# Tuning a minibinder against the methyltransferase TrmJ

The starting design is a 92-residue minibinder that rests its first helix and a small sheet against TrmJ, a tRNA methyltransferase from Gammaproteobacteria. All structures, and every gain or loss described here, are computational estimates rather than measurements.

Target: MSASTRIRFVLVGTQHPGNIGAAARAMKTMGLARLVLVAPEKGVDEEAMRRAAGADDLLVDAPVHATLAEAVADCQLVLGCTARSRRVALEELLPAVGAQQAVEAAAAGQEVAVVFGRERTGLTNDELELCQRAIHIPSDPAFSSLNLGAAVQVLAYAVRMAVLGETAAAADEPGFREQPATHDQVEGFYGQLGQTLDAIDFHKGRSPDSAMRKLRRLFGKAALTEQEVRLLRGILADAQRMARLAGPDNGQG

Starting design: EDKIEKESFRIKLKTKEELERYKELSKRGIKKAKEFAKKLKKENPKLAKQLEKEIKELEKLSKKAPVIVEPPYIAPDGKVRFNFVLAEVEEK

Structure prediction before any mutation:
């Protein structure tokens, strides 16, 4: 089974339906079929179907989600394609490198998402925080505008090349590696972490947003496994219990 | 208030192979729309009933020509978006 069956391309907030059609065509020519839409501004229309040109099955099959978090909930690796990453500090990868990582993860049985943002404004900072790594398509700084369909074509081709290389090499070392945690599992950890930090008064009345952003960045680097998430959540549960026991009223008085 | 946003448009099919492919896609799209309506029933039964009626009308149309249904979803404004395509055989 090709590793590409575990790689989804996610279009967030797409503003022009023709770009959805172009993306579907770009994907299908490269052997990809898992198109996912998040909150598109307009639904698929005649222009999208025309631009898809025989890849319209991808449009019919594409699930639509309200949020990026929903679209990547079961993914162990989420790569954001972005023109700029200075608003959120992520490791930036060239397309070939990002595609290779995507295909290696998929060959190991992981679900992988490659995420593209709005035509004019890209991914928001909150959306980039859901990504573990960024893919940046290097363009001429004097003319750096790259159409969404074209960006999808670049990444689709890069993934195709990596798939062909992986097939030739064959996946040969599943090893002792534990399964990486899914997005939902890691989000559950972050939810509990936030609750724990509140319970121990870590923020001292300040907004938790900055600290949580930094912690998401920190643990995003770690590529947590399921076992590591369970360990961390156990630690947090004990901390929450101790905070309740130390409180002025622990429900007994 | 509760509202289904729907749009329709036409495309022309050039070959018998395209027609058969679109018939299969139409069945899959209608099935997915029914699944969405079933899930919506738990959250908004009135809107789900409206959507079921629209799906039934599209099923009737699909007997005459392939009807490709996008999977419906809840748009950011809270409305259900439900678009479909009427596929026609192009004359040669």
């Amino acid at each position: 089974m090709s590793a590409s069956t575990r790689i989804r391309f996610v279009l967030v907030g797409t503003q022009h339906p023709g770009n959805i059609g172009a993306a579907a065509r770009a994907m299908k020519t490269m052997g990809l079929a898992r198109l996912v839409l998040v909150a598109p501004e307009k639904g698929v229309d005649e222009e999208a179907m025309r631009r898809a040109a025989g890849a319209d099955d991808l449009l019919v099959d594409a699930p639509v989600h309200a949020t990026l978090a929903e679209a990547v909930a079961d993914c162990q690796l989420v790569l954001g394609c972005t023109a700029r990453s200075r608003r959120v500090a992520l490791e930036e990868l060239l397309p070939a490198v990002g595609a290779q990582q995507a295909v290696e993860a998929a060959a190991a049985g992981q679900e992988v998402a490659v995420v593209f943002g709005r035509e004019r404004t890209g991914l928001t900072n909150d959306e980039l925080e859901l990504c573990q790594r960024a893919i940046h398509i290097p363009s001429d700084p004097a003319f750096s505008s790259l159409n969404l369909g074209a960006a999808v074509q670049v990444l689709a081709y890069a993934v195709r090349m990596a798939v062909l290389g992986e097939t030739a090499a064959a996946a040969d070392e599943p090893g002792f590696r534990e399964q990486p945690a899914t997005h939902d599992q890691v989000e559950g950890f972050y939810g509990q972490l936030g609750q724990t930090l509140d319970a121990i008064d870590f923020h001292k009345g300040r907004s938790p947003d900055s600290a949580m952003r930094k912690l998401r960045r920190l643990f995003g680097k770690a590529a947590l496994t399921e076992q590591e998430v369970r360990l961390l959540r156990g630690i947090l549960a004990d901390a929450q219990r101790m905070a309740r026991l130390a409180g002025p009223d622990n429900g007994q008085g | 208030e509760d509202k289904i946003e729907k749009e329709s448009f036409r495309i022309k099919l050039k070959t018998k192979e395209e027609l058969e492919r679109y018939k299969e896609l139409s069945k899959r799209g209608i099935k997915k729309a029914k699944e969405f309506a079933k899930k919506l029933k738990k959250e908004n039964p009135k809107l789900a009933k409206q959507l079921e009626k629209e799906i039934k009308e599209l099923e009737k149309l699909s007997k005459k020509a392939p009807v490709i249904v996008e999977p419906p979803y809840i748009a950011p404004d809270g409305k259900v978006r439900f678009n479909f395509v009427l596929a026609e055989v192009e004359e040669k």

On the binder's helix, R21 and R28 form salt bridges with target D56 and D61, while L25 lies against target D57. From the sheet and a neighboring loop, F9, E70, P71 and Y73 cover a patch that includes target P40, V44, M49 and V60.

Each mutant is built on and compared with the template, the best design so far. Edited positions always belong to the binder.

## 1. What do R to D at position 21 and R to N at position 28 do?

Result: The pair is computed to be unfavorable. Both helix arginines formed salt bridges, with target D56 and D61, and without them no reliable pose emerges. An aspartate facing target D56 plausibly turns attraction into repulsion.

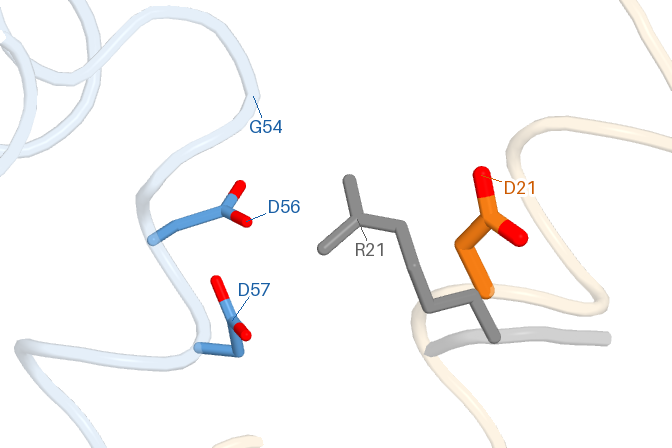
R to D at position 21, overlaid on the template's pose near target G54, D56 and D57, with the old side chain gray, the new orange and target residues blue. In every panel, a dashed line is a polar contact in that particular model; only those that persist from model to model count as bonds in the text.

## 2. How about F to Q at position 9 and V to D at position 85?

Result: This mutant underperforms in silico. Both strand residues leaned on target M49, and F9 also covered target V44, D45 and E46. The model cannot place the mutant with confidence, perhaps because polar replacements suit the greasy methionine poorly.

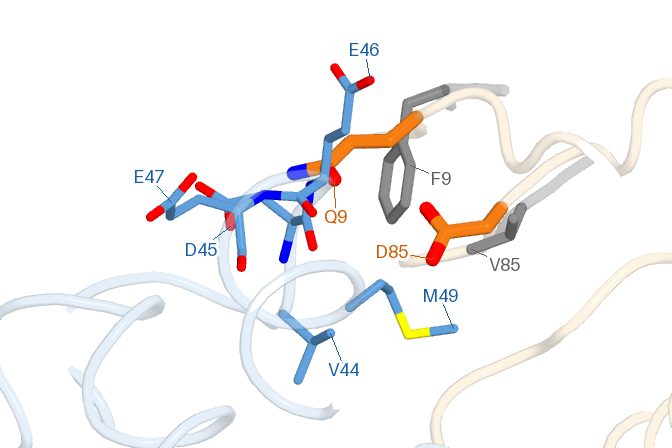
F to Q at position 9 and V to D at position 85, overlaid on the template's pose near target V44 and M49.

## 3. What follows from R to K at position 21 and R to N at position 28?

Result: The edits are predicted to destabilize the complex, and the pose is again uncertain. Keeping a positive charge at 21 does not rescue a binder with asparagine at 28, though lysine may carry its own cost.

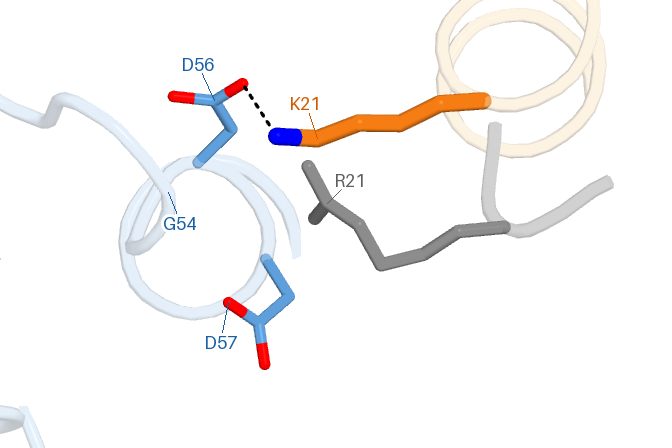
R to K at position 21, with target G54, D56 and D57.

## 4. What does P to V at position 72 change?

Result: The edit is computed to be favorable and joins the template. Neither residue holds a steady target contact from this loop position. Next door, binder P71 gains target L59, while binder R81 loses its hydrogen bond to the backbone of target E41. Removing the proline may let the loop settle differently.

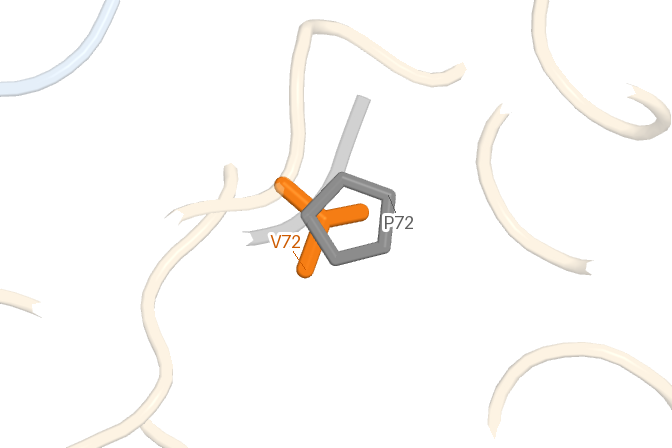
P to V at position 72, with no target residue near enough to draw.

## 5. What of L to F at position 25 and R to E at position 81?

Result: By the model, this mutant is far less likely to bind. L25 lay against target D57, strand residue R81 no longer had a stable partner, and the mutant finds no dependable pose. A bulky ring could crowd the helix, or added negative charge could repel this acidic surface.

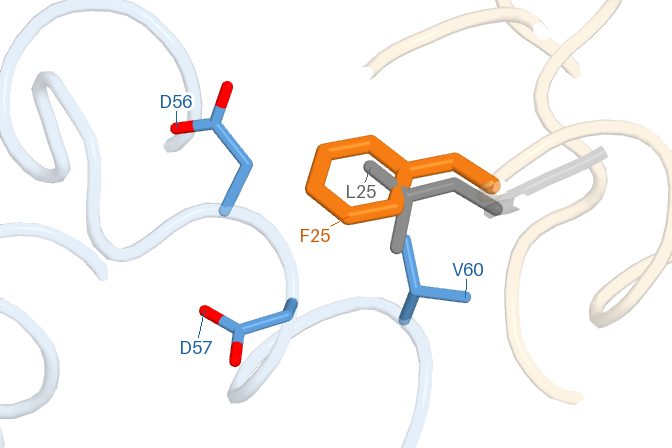
L to F at position 25, with target D56, D57 and V60.

## 6. How do V to P at position 69 and E to L at position 70 fare?

Result: The mutant strongly outperforms in silico and becomes the template. Position 69, on a strand, still only grazes target V60. Loop residue L70 meets target V44 as glutamate did, but a hydrocarbon probably suits that valine better, especially beside acidic target D45. Binder I11 and P71 gain target M49 and A62, respectively, while binder N83 loses its hydrogen bond to target V44.

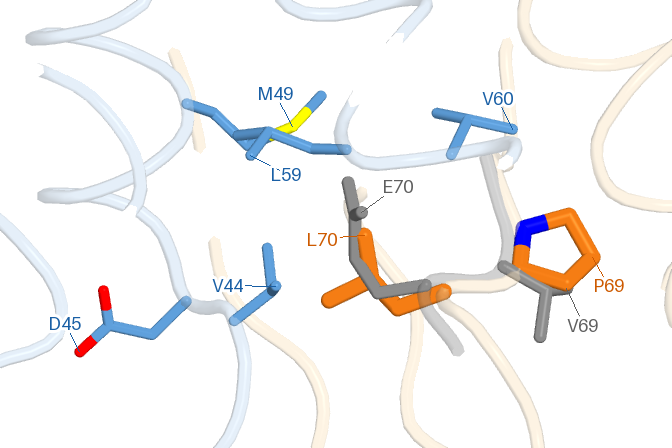
V to P at position 69 and E to L at position 70, with target V44, M49 and V60.

## 7. What comes of R to N at position 21 and L to I at position 25?

Result: The pair is predicted to destabilize the complex greatly. Isoleucine keeps target D57 and adds V60, but the short, neutral asparagine gives up the salt bridge to target D56. That loss is the likelier cause.

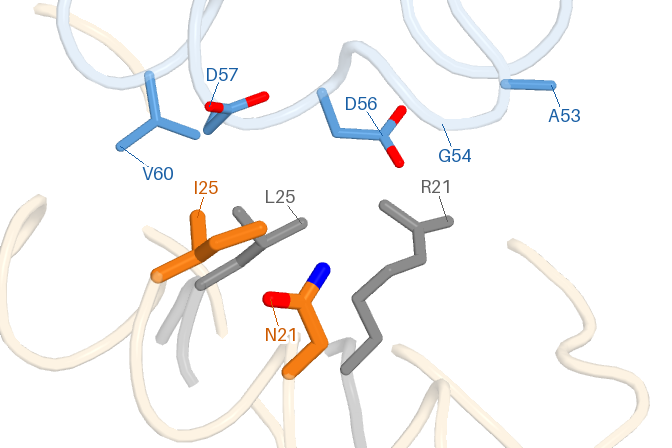
R to N at position 21 and L to I at position 25, with target D56, D57 and V60.

## 8. What happens with L to E at position 25 and P to Q at position 71?

Result: The combination is computed to be highly unfavorable, with no trustworthy pose. Glutamate would put a negative charge beside target D57, and glutamine a polar group where proline nestled against target L59, V60 and A62. Either could be responsible.

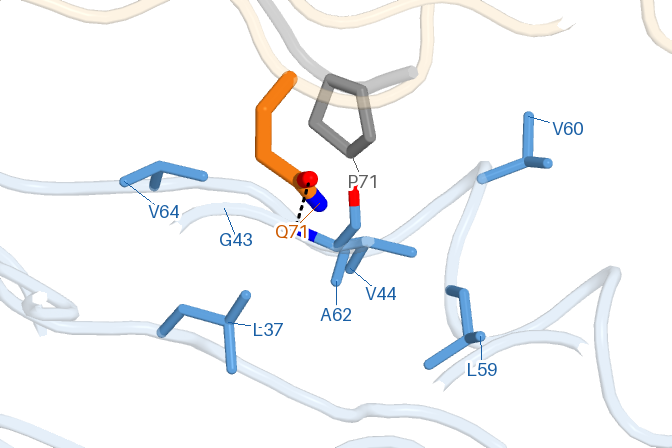
P to Q at position 71, with target V44, L59, V60 and A62.

## 9. What do L to I at position 86 and V to L at position 89 bring?

Result: This mutant is more likely to bind, by the model, and both edits carry forward. Neither strand position engages the target steadily, before or after, so the effect is presumably indirect. Binder F9 gains target M49 as I11 lets go, and binder Y73 gains target P40 and a hydrogen bond to target G43's backbone.

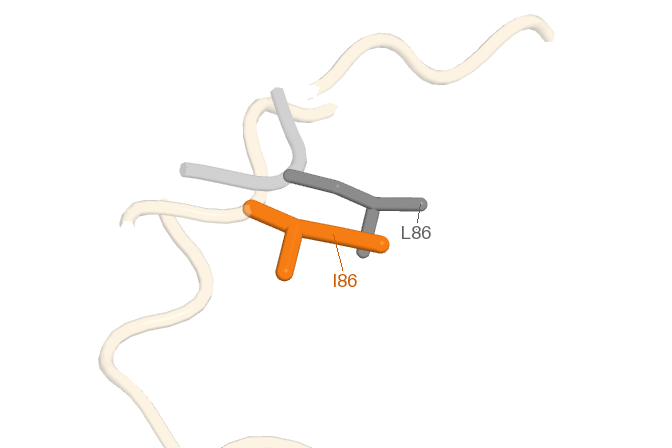
L to I at position 86, with no target residue within drawing range.

## 10. What is the effect of K to E at position 39?

Result: The edit is predicted to stabilize the complex and enters the template. This helix position has no lasting target contact in either form. Binder N83 recovers its hydrogen bond to target V44's backbone, but other contacts come and go, leaving no clear explanation.

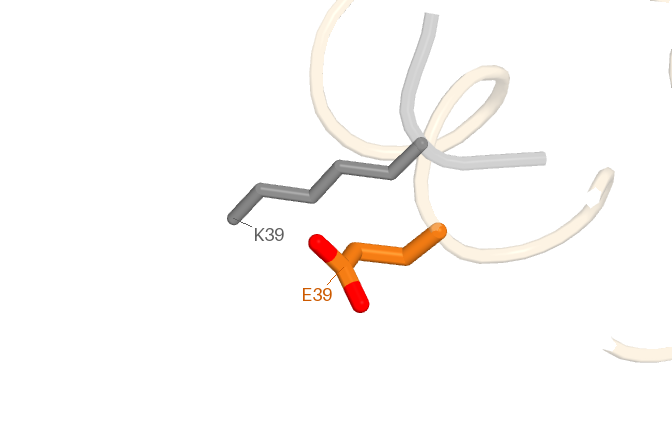
K to E at position 39, with no target residue close enough to show.

## 11. How do R to K at position 28 and I to V at position 68 compare?

Result: The mutant underperforms badly in silico. Lysine still pairs with target D61, and the smaller strand residue still touches target V60. However, binder R21 loses its salt bridge to target D57 and its hydrogen bond to target G54, suggesting that the helix has shifted.

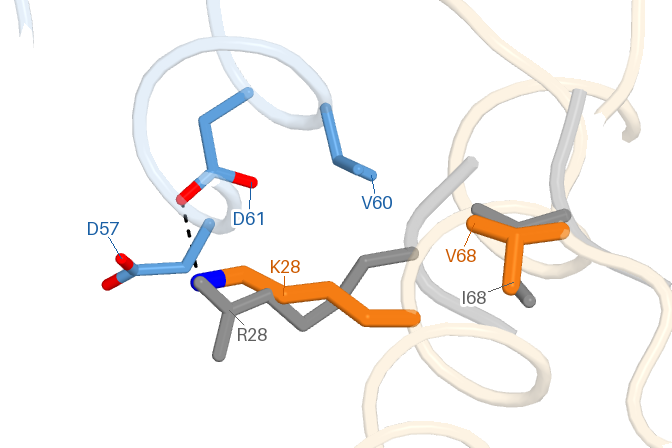
R to K at position 28 and I to V at position 68, with target D57, V60 and D61.

## 12. What about R to K at position 28 and Y to Q at position 73?

Result: By the model, binding becomes much less likely. The bridge to target D61 survives, but binder R21 again loses target G54. Strand residue Y73 spanned target P40, K42 and G43, whereas glutamine touches P40 and V64 and drops the hydrogen bond to G43. A flat ring probably covers this target loop better.

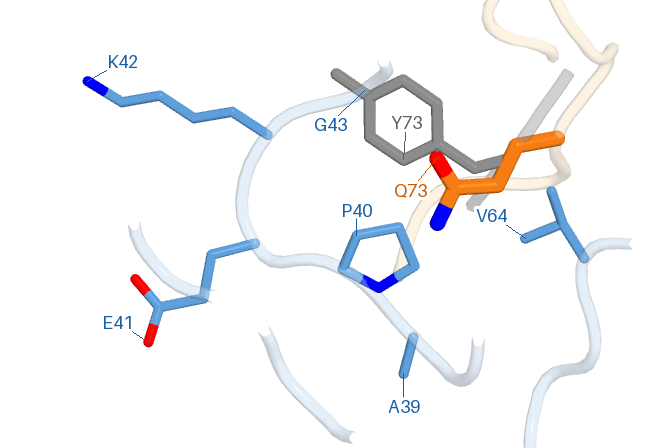
Y to Q at position 73, with target P40, K42, G43 and V64.

## 13. Where do L to G at position 70 and V to I at position 80 lead?

Result: These edits are computed to be unfavorable. L70 covered target V44 and M49, while glycine only brushes V44. Strand position 80 has no steady target contact either way, so the missing leucine side chain is the more plausible cause.

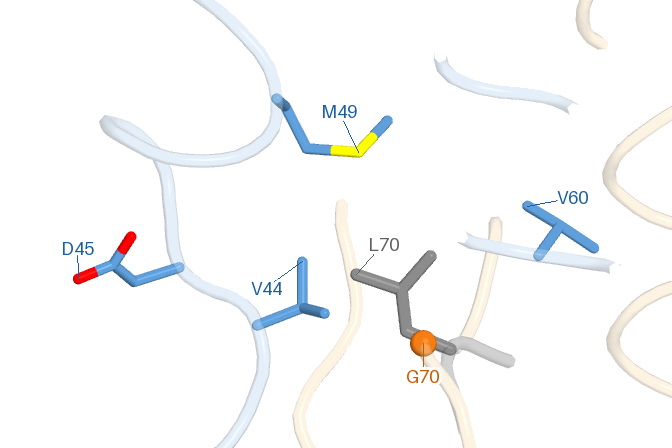
L to G at position 70, with target V44, D45 and M49.

## 14. What do S to A at position 62 and P to A at position 71 yield?

Result: The model predicts a much less stable complex. Position 62, on the second helix, remains without a target partner. P71 fitted against target V44 and L59, but alanine hardly reaches V44. Proline likely supplies both nonpolar surface and loop stiffness.

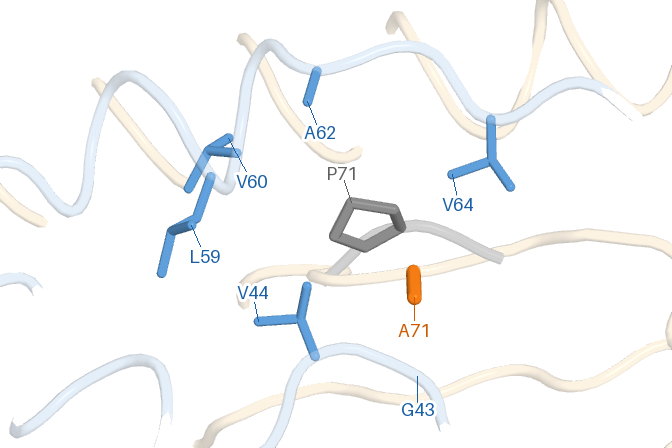
P to A at position 71, with target V44, L59 and V60.

## 15. How do F to L at position 9 and R to M at position 28 turn out?

Result: In silico, the mutant underperforms by a wide margin. Leucine keeps target D45 but misses E46 and M49, which the ring reached. Methionine lies along target D57, V60 and D61 but cannot form a salt bridge, and binder K32's new bridge to D61 apparently does not compensate.

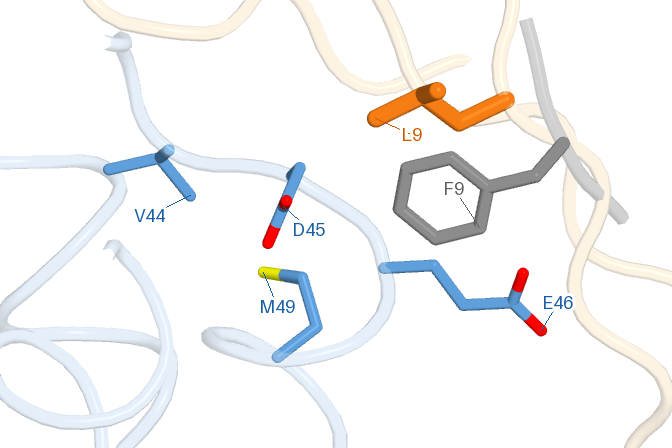
F to L at position 9, with target D45, E46 and M49.

## What this target wants

The best design is mutant 10, which far outperforms the start in silico and has a confidently modelled interface. It carries V to P at position 69, E to L at 70, P to V at 72, L to I at 86, V to L at 89 and K to E at 39.

Final design: EDKIEKESFRIKLKTKEELERYKELSKRGIKKAKEFAKELKKENPKLAKQLEKEIKELEKLSKKAPVIPLPVYIAPDGKVRFNFVIAELEEK

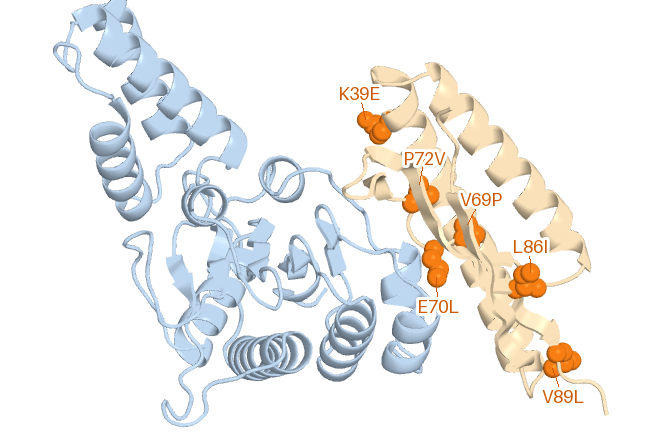
The final complex, with the target pale blue, the binder pale orange and side chains that differ from the start as orange spheres.

Along the acidic stretch of target D56, D57 and D61, the predictions favor arginines at binder positions 21 and 28, with leucine between them at 25. Around target V44, M49 and L59, they favor nonpolar side chains that fill the space: F9, L70 and P71. Binder Y73 covers the target's P40 to G43 loop, and binder N83 hydrogen-bonds to target V44's backbone. Positions without direct contacts are also worth exploring.

The predictions argue against acids facing the target's aspartates, against replacing either arginine, even with lysine, and against smaller or more polar residues on the nonpolar patch. Every unfavorable mutant carries two edits, so these single-position preferences remain inferences.